Scientist: How does a nanobody grip a surface where acidic side chains, which favor water or a positive partner, lie beside aromatic and aliphatic ones that favor burial? The target is the EH domain of the uncharacterized calcium-binding protein C800.10c from Schizosaccharomyces pombe.

Target sequence: DLTSFCQLFSNVDKAHKGYVSGSEAYSFFLASKLPEDVLAQIWDLSDTNSNGKLNIGEFCISLYLIKLKLSGKELPKVLPSSMLSSVAPL

Starting nanobody: ELQLVESGGGLVQAGGSLTVSCAASGFTVGDFRMGWSRQAPGKERELVAYIKIGGRTIYEDTVKGRFTISRDNAKNTLYLQMNSLKPEDTAMYYCARSEIGPDGHYYWGQGTQVTVSG

Computed backbone of the complex, before any changes:
């Protein structure tokens, strides 16, 4: 749900910079109750620009991956191009 | 117990080459973003190179084209091949596993010294 994702992103990106830093995302990721090793994997997969920050599209990827792990499924080693395409308009 | 052990450092002449290694235990290197950092005397620690879970490599501009990061998942080992070494590359080199947080939260080994003379 795009509206829900935008609201969550805004709650983390309080300064409205258009991205969240690792420190801003840290508490949000920990709130999922997933193990830290899993969260580290999610972070790396989500940071597609490899700049240490998550823009709104990358943040949406992280939410999807968190939900995937919470449902008991395994993370991909490489994000599918279909997933990257679905968040590209953001 | 998570452990990172660096090795392969030493003294090398400017223009020379050296490979440093990092043996990991307690986790699988292919499951995490792994990297090499370095700290020269009087300078802040800097990330030199890293390799993402999917294998994409990223390098700091001053080492790009001279350094190559790689991993061997079967040996659970991370490598940094350093070519065309300069005195400015002199530093303690640390293997790191990246986490999340302000600076990507790293687990560090004890380091291996690389000294470039000339």
């Amino acid at each position: 749900d795009l509206t829900s994702f935008c609201q969550l992103f805004s709650n983390v990106d309080k300064a409205h910079k258009g991205y969240v830093s690792g420190s801003e995302a840290y508490s949000f990721f920990l709130a999922s109750k997933l193990p830290e090793d899993v969260l580290a994997q999610i972070w790396d997969l989500s940071d597609t620009n490899s700049n240490g920050k998550l823009n709104i599209g990358e943040f949406c990827i992280s939410l999807y991956l968190i939900k995937l792990k919470l449902s008991g499924k395994e993370l991909p080693k490489v994000l599918p191009s279909s997933m990257l395409s679905s968040v590209a308009p953001l | 117990e998570l452990q990172l052990v660096e090795s392969g450092g030493g003294l090398v002449q400017a223009g020379g080459s050296l490979t440093v290694s990092c043996a990991a235990s307690g986790f699988t290197v292919g499951d995490f973003r792994m990297g090499w950092s370095r700290q020269a005397p009087g300078k802040e620690r800097e990330l030199v190179a890293y390799i993402k879970i999917g294998g994409r490599t990223i390098y700091e501009d001053t080492v790009k084209g001279r350094f190559t990061i790689s991993r061997d998942n079967a040996k659970n080992t991370l490598y940094l091949q350093m070519n065309s070494l300069k005195p400015e590359d002199t530093a303690m080199y640390y293997c790191a596993r990246s986490e999340i947080g302000p600076d990507g939260h790293y687990y560090w080994g004890q380091g291996t010294q690389v000294t470039v003379s000339g």

Colleague: Every structure and binding effect here is computed, not measured. Numbering runs sequentially along each chain, without an antibody scheme. Initially, the binder's CDR1 loop meets target D37 and A40, CDR2 gathers around target D44 and S50, and CDR3 reaches target Y26, F29 and W43.

Scientist: Does the mutant with F32L and G101A lose affinity?

Colleague: Yes, predicted affinity falls sharply. In the parent sequence, F32 in CDR1 rests against target D37 and A40, while G101 in CDR3 grazes target G22. Leucine may cover that helix less well than a flat ring, but the mutant has no reliable pose, and either substitution could be responsible.

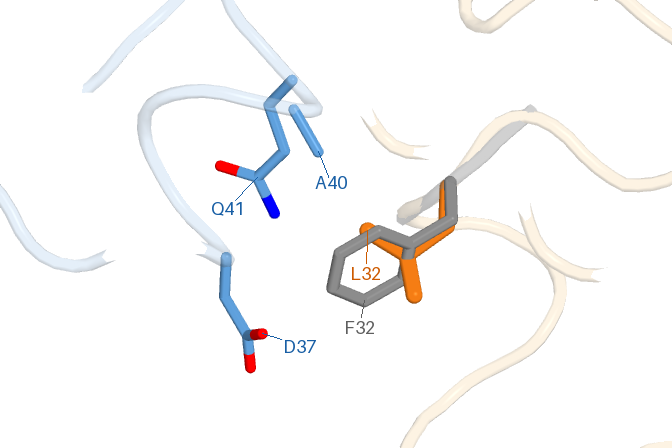
F32L overlaid on the parent's pose, with the old side chain gray, the new one orange, and target D37, A40 and Q41 blue. In every panel, a dashed line is a polar contact in that particular model; some don't hold up in repeat predictions, and the text doesn't count them.

Scientist: Assess whether K52T with I53Y damages binding.

Colleague: It does; predicted binding suffers. In CDR2, K52 lies against target D44 and hydrogen-bonds to target S50 and the D47 backbone. Binder I53 contacts target Q41 and D44, bonding to D44 through its own backbone. The mutant's placement is uncertain, but losing a positive charge beside these acids could hurt.

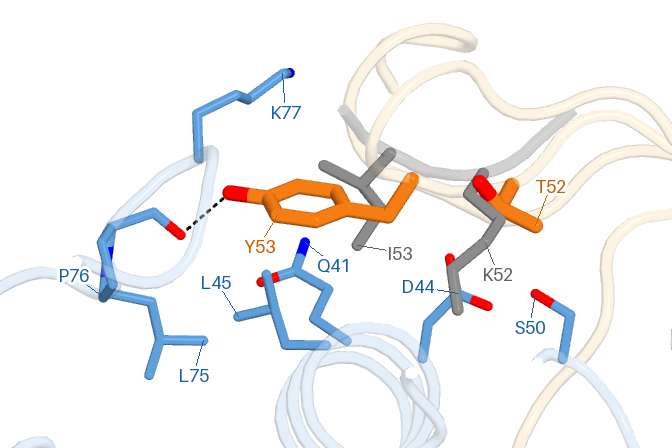
K52T and I53Y near target Q41, D44, L45, S50 and K77.

Scientist: What would you expect from F32E alone?

Colleague: Expect weaker binding, likely. The ring that meets target D37 and A40 becomes a carboxylate. No dependable pose emerges, so lost packing and repulsion from D37 are inferences.

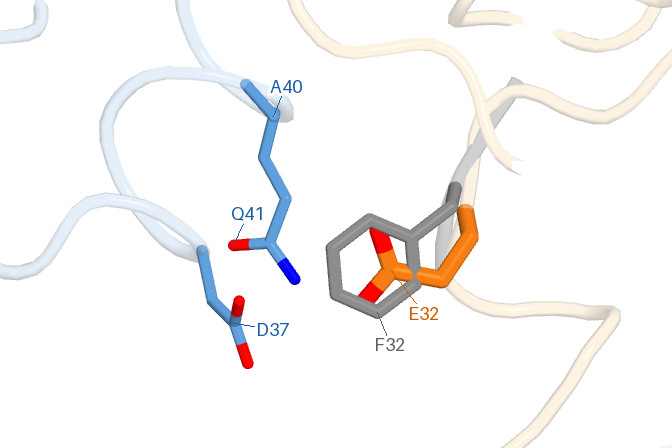
F32E overlaid on the parent's pose beside target D37, A40 and Q41.

Scientist: Does Y50S with I58L cost affinity?

Colleague: Yes, affinity is predicted to drop. Both original CDR2 residues only brush target S50, and the mutant cannot be placed with confidence. Such light contacts don't explain the loss.

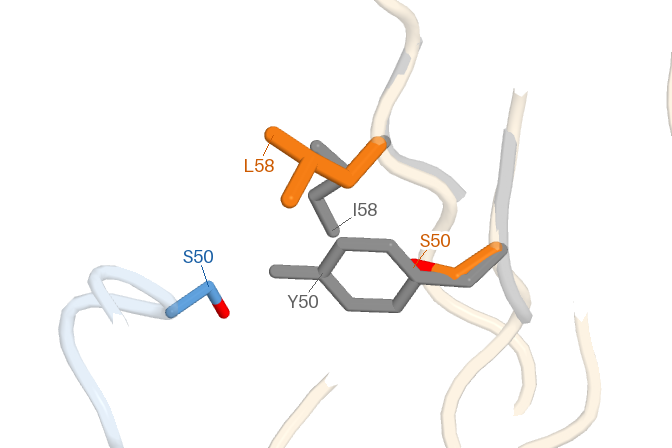
Y50S and I58L overlaid on the parent's pose near target S50.

Scientist: Assess whether G54N with I58N harms binding.

Colleague: It does; modelled binding weakens. G54 in CDR2 has no consistent target partner, and binder I58 skims target S50. Asparagine at either position might alter the loop's shape, though the new contacts are unresolved.

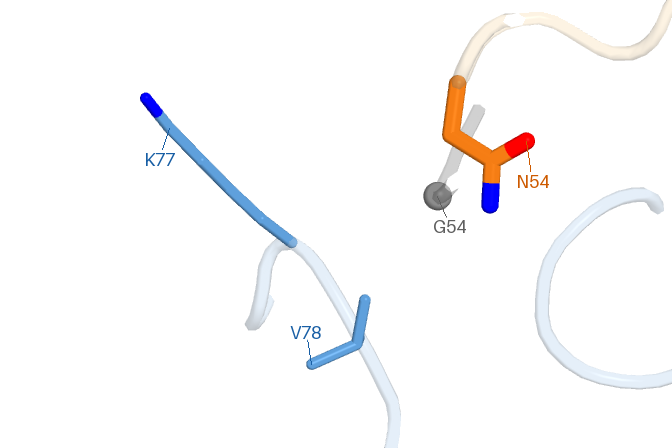
G54N near target K77 and V78.

Scientist: What should I expect from D31N with G101M?

Colleague: Expect much weaker binding. D31 in CDR1 has no stable target contact, and binder G101 lightly meets target G22. The pair removes a charge and adds bulk, but without a trustworthy pose the cause stays open.

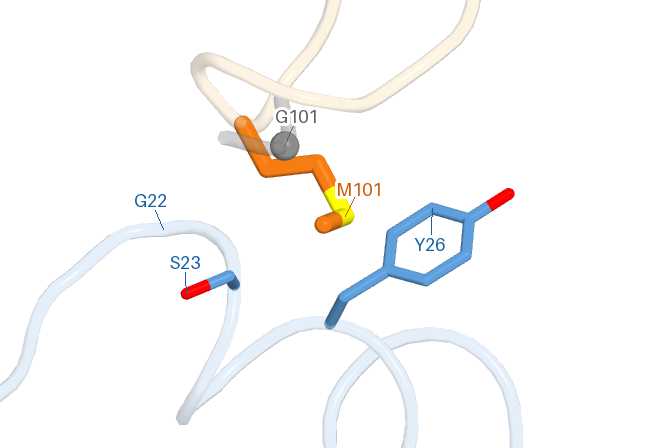
G101M near target G22, S23 and Y26.

Scientist: Does I53Y with I100T lose affinity?

Colleague: Yes, computed affinity falls, and the binding geometry is unclear. Binder I53 normally meets target Q41 and D44, while I100 in CDR3 nestles against target Y26, F29 and W43. Polar threonine probably suits those rings less well, although I53Y also appears in an earlier losing pair.

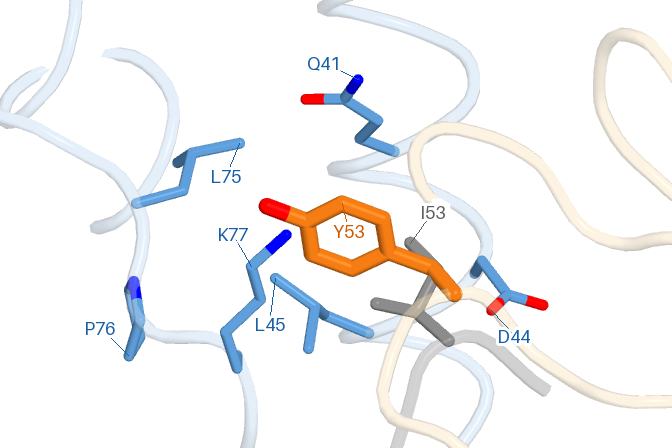
I53Y near target Q41, D44, L45 and K77.

Scientist: Assess whether D31L with H105F damages binding.

Colleague: It does; predicted binding suffers badly, with no settled pose. Binder D31 lacks a steady partner, while H105 in CDR3 leans on target Y26. Both become more hydrophobic, but the contacts don't account for so large a loss.

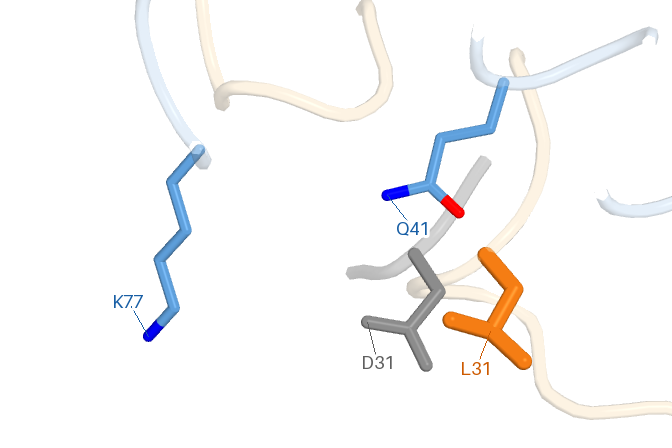
D31L near target Q41 and K77.

Scientist: What would you expect from E99G?

Colleague: Expect much stronger binding, probably. E99 in CDR3 presses against target A40, which glycine hardly reaches. Binder I100 gains target E36 and loses W43, while binder H105 leaves target Y26. Removing a negative charge near target E36 and D37 may relieve repulsion, or glycine may let the loop resettle. This mutant becomes the parent sequence.

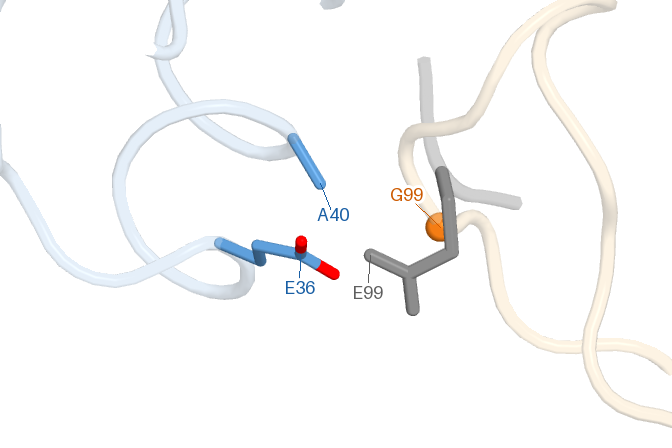
E99G beside target E36 and A40.

Scientist: Does adding G54N and P102G lose affinity?

Colleague: No, it gains predicted affinity. Binder position 54 grazes target K77 and V78 before and after. In CDR3, P102 lies against target Y26, whereas G102 just brushes W43 of the target; binder K52 also loses its hydrogen bond to target S50. Releasing proline's backbone constraint may help, but neither substitution is isolated. Both carry forward.

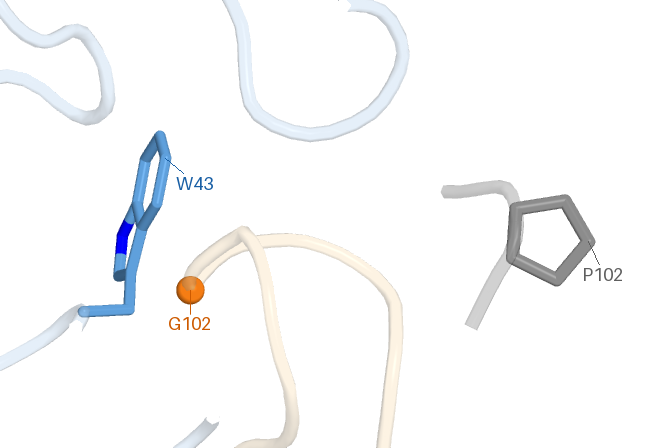
P102G near target W43, with the old binder overlaid on the new pose.

Scientist: Assess whether K52H with I100V harms binding.

Colleague: It does, severely, in the prediction. Binder K52 now forms a salt bridge with target D44 and hydrogen-bonds to the D44 and D47 backbones. Binder I100 meets target Y26, E36 and L39. The new arrangement is uncertain, but both replacements are shorter, and mostly neutral histidine is probably a poor stand-in for lysine.

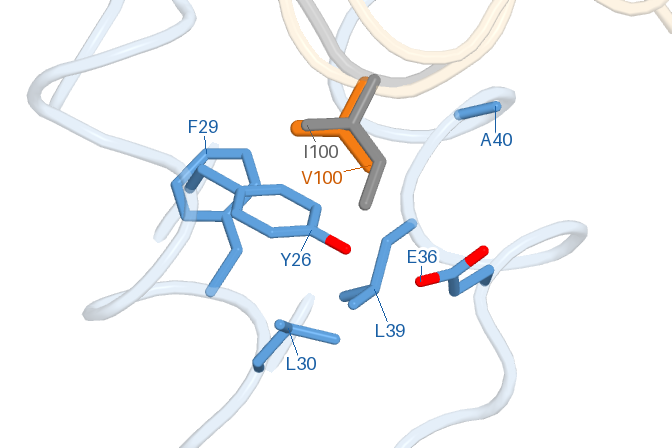
I100V near target Y26, F29, E36 and L39.

Scientist: What would R56L with S98T do?

Colleague: Expect far weaker binding, with no clear pose. R56 in CDR2 hydrogen-bonds to target S50, and S98 in CDR3 skims target A40. Leucine's side chain cannot make that bond, though threonine's added branch could also contribute.

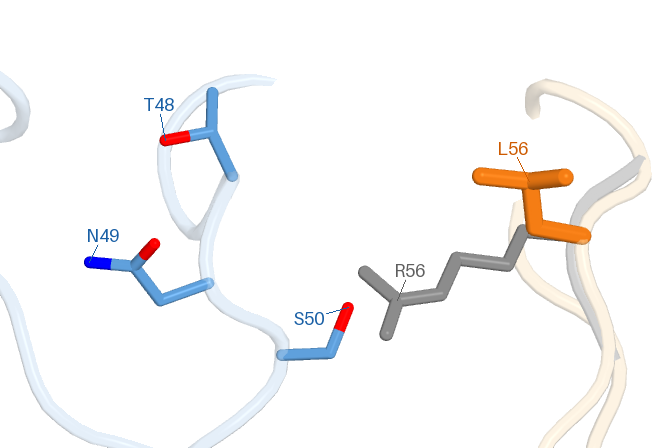
R56L overlaid on the parent's pose beside target T48, N49 and S50.

Scientist: Does F32H with I53N lose affinity?

Colleague: Yes, a great deal of predicted affinity is lost. Binder F32 covers target D37 and Q41, and binder I53 fits among target Q41, D44, L45 and K77. The mutant's contacts are unknown, but even polar target residues have carbon stems, which may prefer these nonpolar partners.

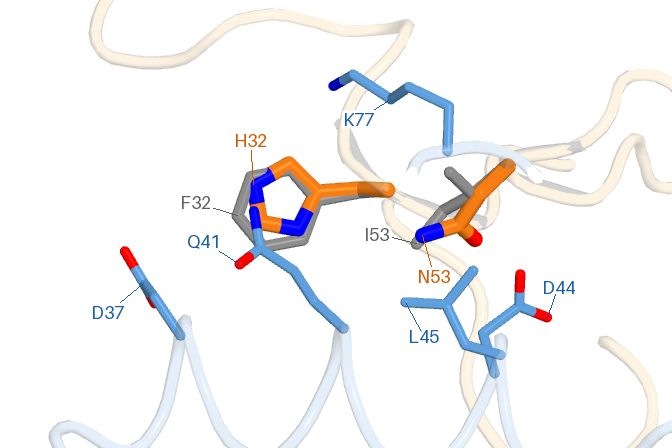
F32H and I53N overlaid on the parent's pose near target D37, Q41, D44, L45 and K77.

Scientist: Assess whether F32Y alone damages binding.

Colleague: It does; computed binding weakens. Tyrosine keeps the ring's contacts with target D37 and Q41, and binder R56 gains a hydrogen bond to the target's T48 backbone. These contacts don't explain the decline; perhaps the added hydroxyl sheds water without finding a partner.

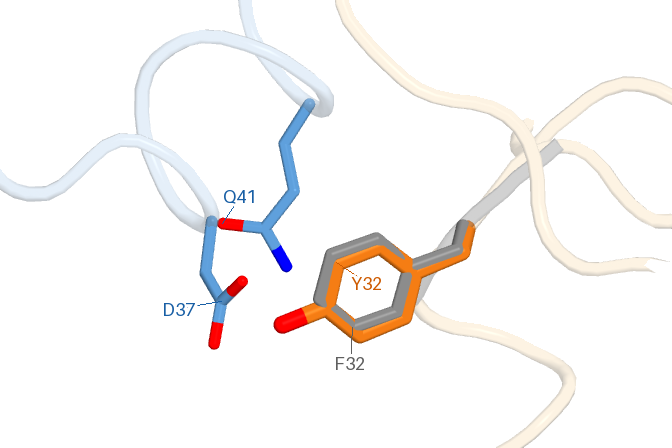
F32Y beside target D37 and Q41.

Scientist: What would you expect from K52N with G101L?

Colleague: Expect much weaker binding, likely. Asparagine cannot reproduce the salt bridge from binder K52 to target D44, and may fall short of the D44 and D47 backbones. Leucine adds bulk where binder G101 grazes target G22 and W43. No convincing pose emerges, and their effects cannot be separated.

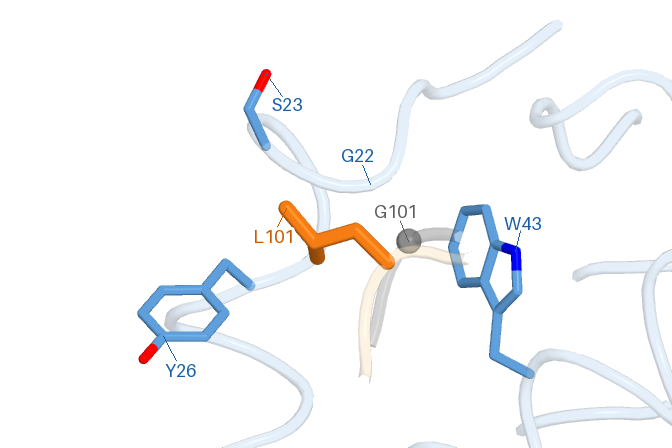
G101L near target G22, S23, Y26 and W43.

Scientist: Does Y50D with S98R lose affinity?

Colleague: No, predicted affinity rises. Binder Y50 hydrogen-bonds to the target's S50 backbone, while D50 has no lasting target contact. Binder position 98 only brushes target A40 either way. Elsewhere, R33 in CDR1 gains a salt bridge to target D44, so the benefit may be indirect. Both substitutions join the parent sequence.

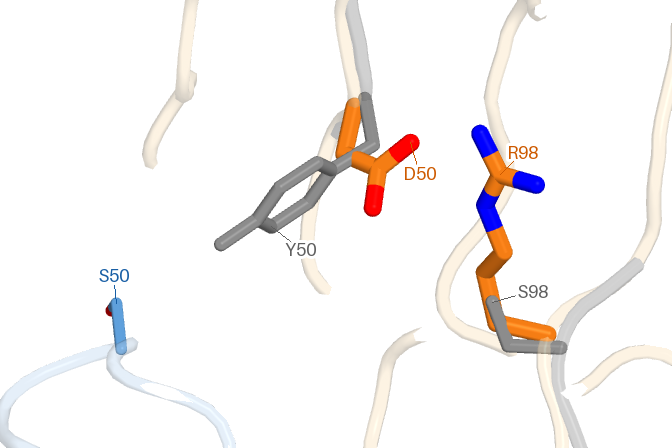
Y50D and S98R, shown with target S50.

Scientist: Assess whether D31K with F32W harms binding.

Colleague: It does; modelled binding suffers greatly. Binder D31 pairs with target K77 and makes a backbone hydrogen bond to target Q41; K31 instead forms a salt bridge with target D37. The larger ring at binder position 32 shifts from target D37 and Q41 to E36 and A40. Binder K52 regains its bond to target S50, but it and R33 lose their salt bridges to target D44, and binder I53 loses target L45. Those losses probably outweigh the gains.

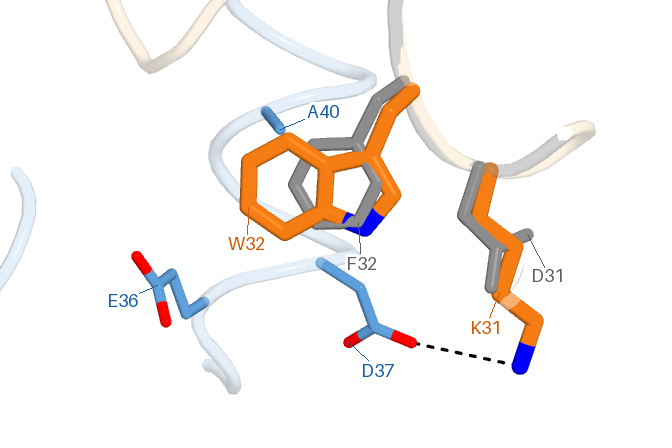
D31K and F32W near target E36, D37 and A40, with the old binder overlaid on the new pose.

Scientist: What should I expect from R33N with Y106R?

Colleague: Expect far weaker binding. Binder R33 lies against target D44 and pairs with its charge, whereas Y106 in CDR3 has no regular target contact. Losing the salt bridge is the simplest reading, though the mutant's position is uncertain and Y106R may contribute.

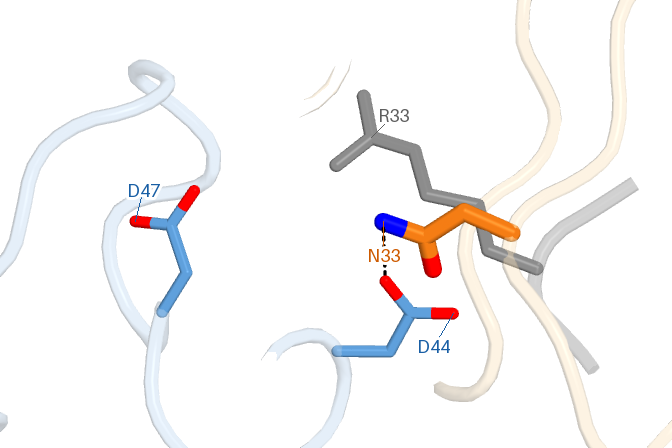
R33N near target D44 and D47.

Scientist: Does G30D with G101V lose affinity?

Colleague: No, predicted affinity is roughly preserved. G30 in CDR1 grazes target K77, while D30 makes a salt bridge and a backbone hydrogen bond with it. Binder position 101 trades faint contacts with target G22, W43 and G52 for faint ones with G22 and S23. The substitutions may offset each other, or both may matter little. The parent sequence stays.

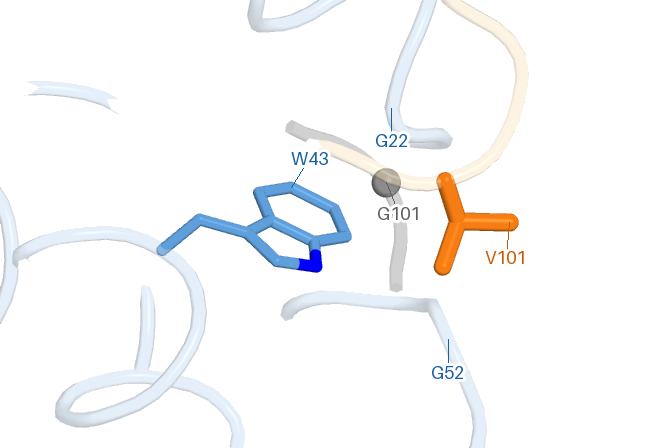
G101V near target G22, W43 and G52.

Scientist: Which design is best overall?

Colleague: The one carrying Y50D, G54N, S98R, E99G and P102G. It is predicted to bind far better than the start, with a confidently modelled interface.

Final sequence: ELQLVESGGGLVQAGGSLTVSCAASGFTVGDFRMGWSRQAPGKERELVADIKINGRTIYEDTVKGRFTISRDNAKNTLYLQMNSLKPEDTAMYYCARRGIGGDGHYYWGQGTQVTVSG

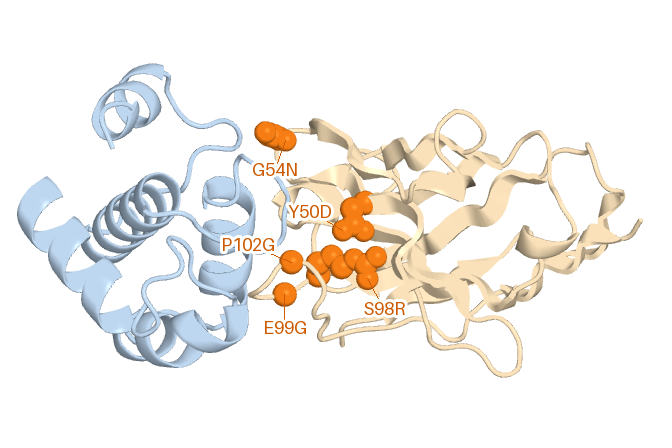
The final complex, with the target pale blue, the binder pale orange, and side chains that differ from the start as orange spheres.

Scientist: So what does this target want from a binder?

Colleague: The predictions favor long, positive side chains at binder R33 and K52, both paired with target D44, flanked by nonpolar packing. Binder F32 covers target D37 and Q41, binder I53 lies along target Q41, D44, L45 and K77, and binder I100 meets target Y26, L39 and W43. Around them, the binder's acidic D31 pairs with target K77, its R56 donates a hydrogen bond to the target's T48 backbone, and its I58 rests on target S50.

The clearest predicted preferences in the binder are glycine over glutamate at 99 and phenylalanine over tyrosine or glutamate at 32, since the rest come from paired substitutions. Enlarging G101 accompanies large losses except for valine alongside G30D, so glycine is the cautious choice there. The predictions argue against neutralizing the partners of target D44, making the packing residues polar, or gaining a peripheral salt bridge at the expense of the central ones.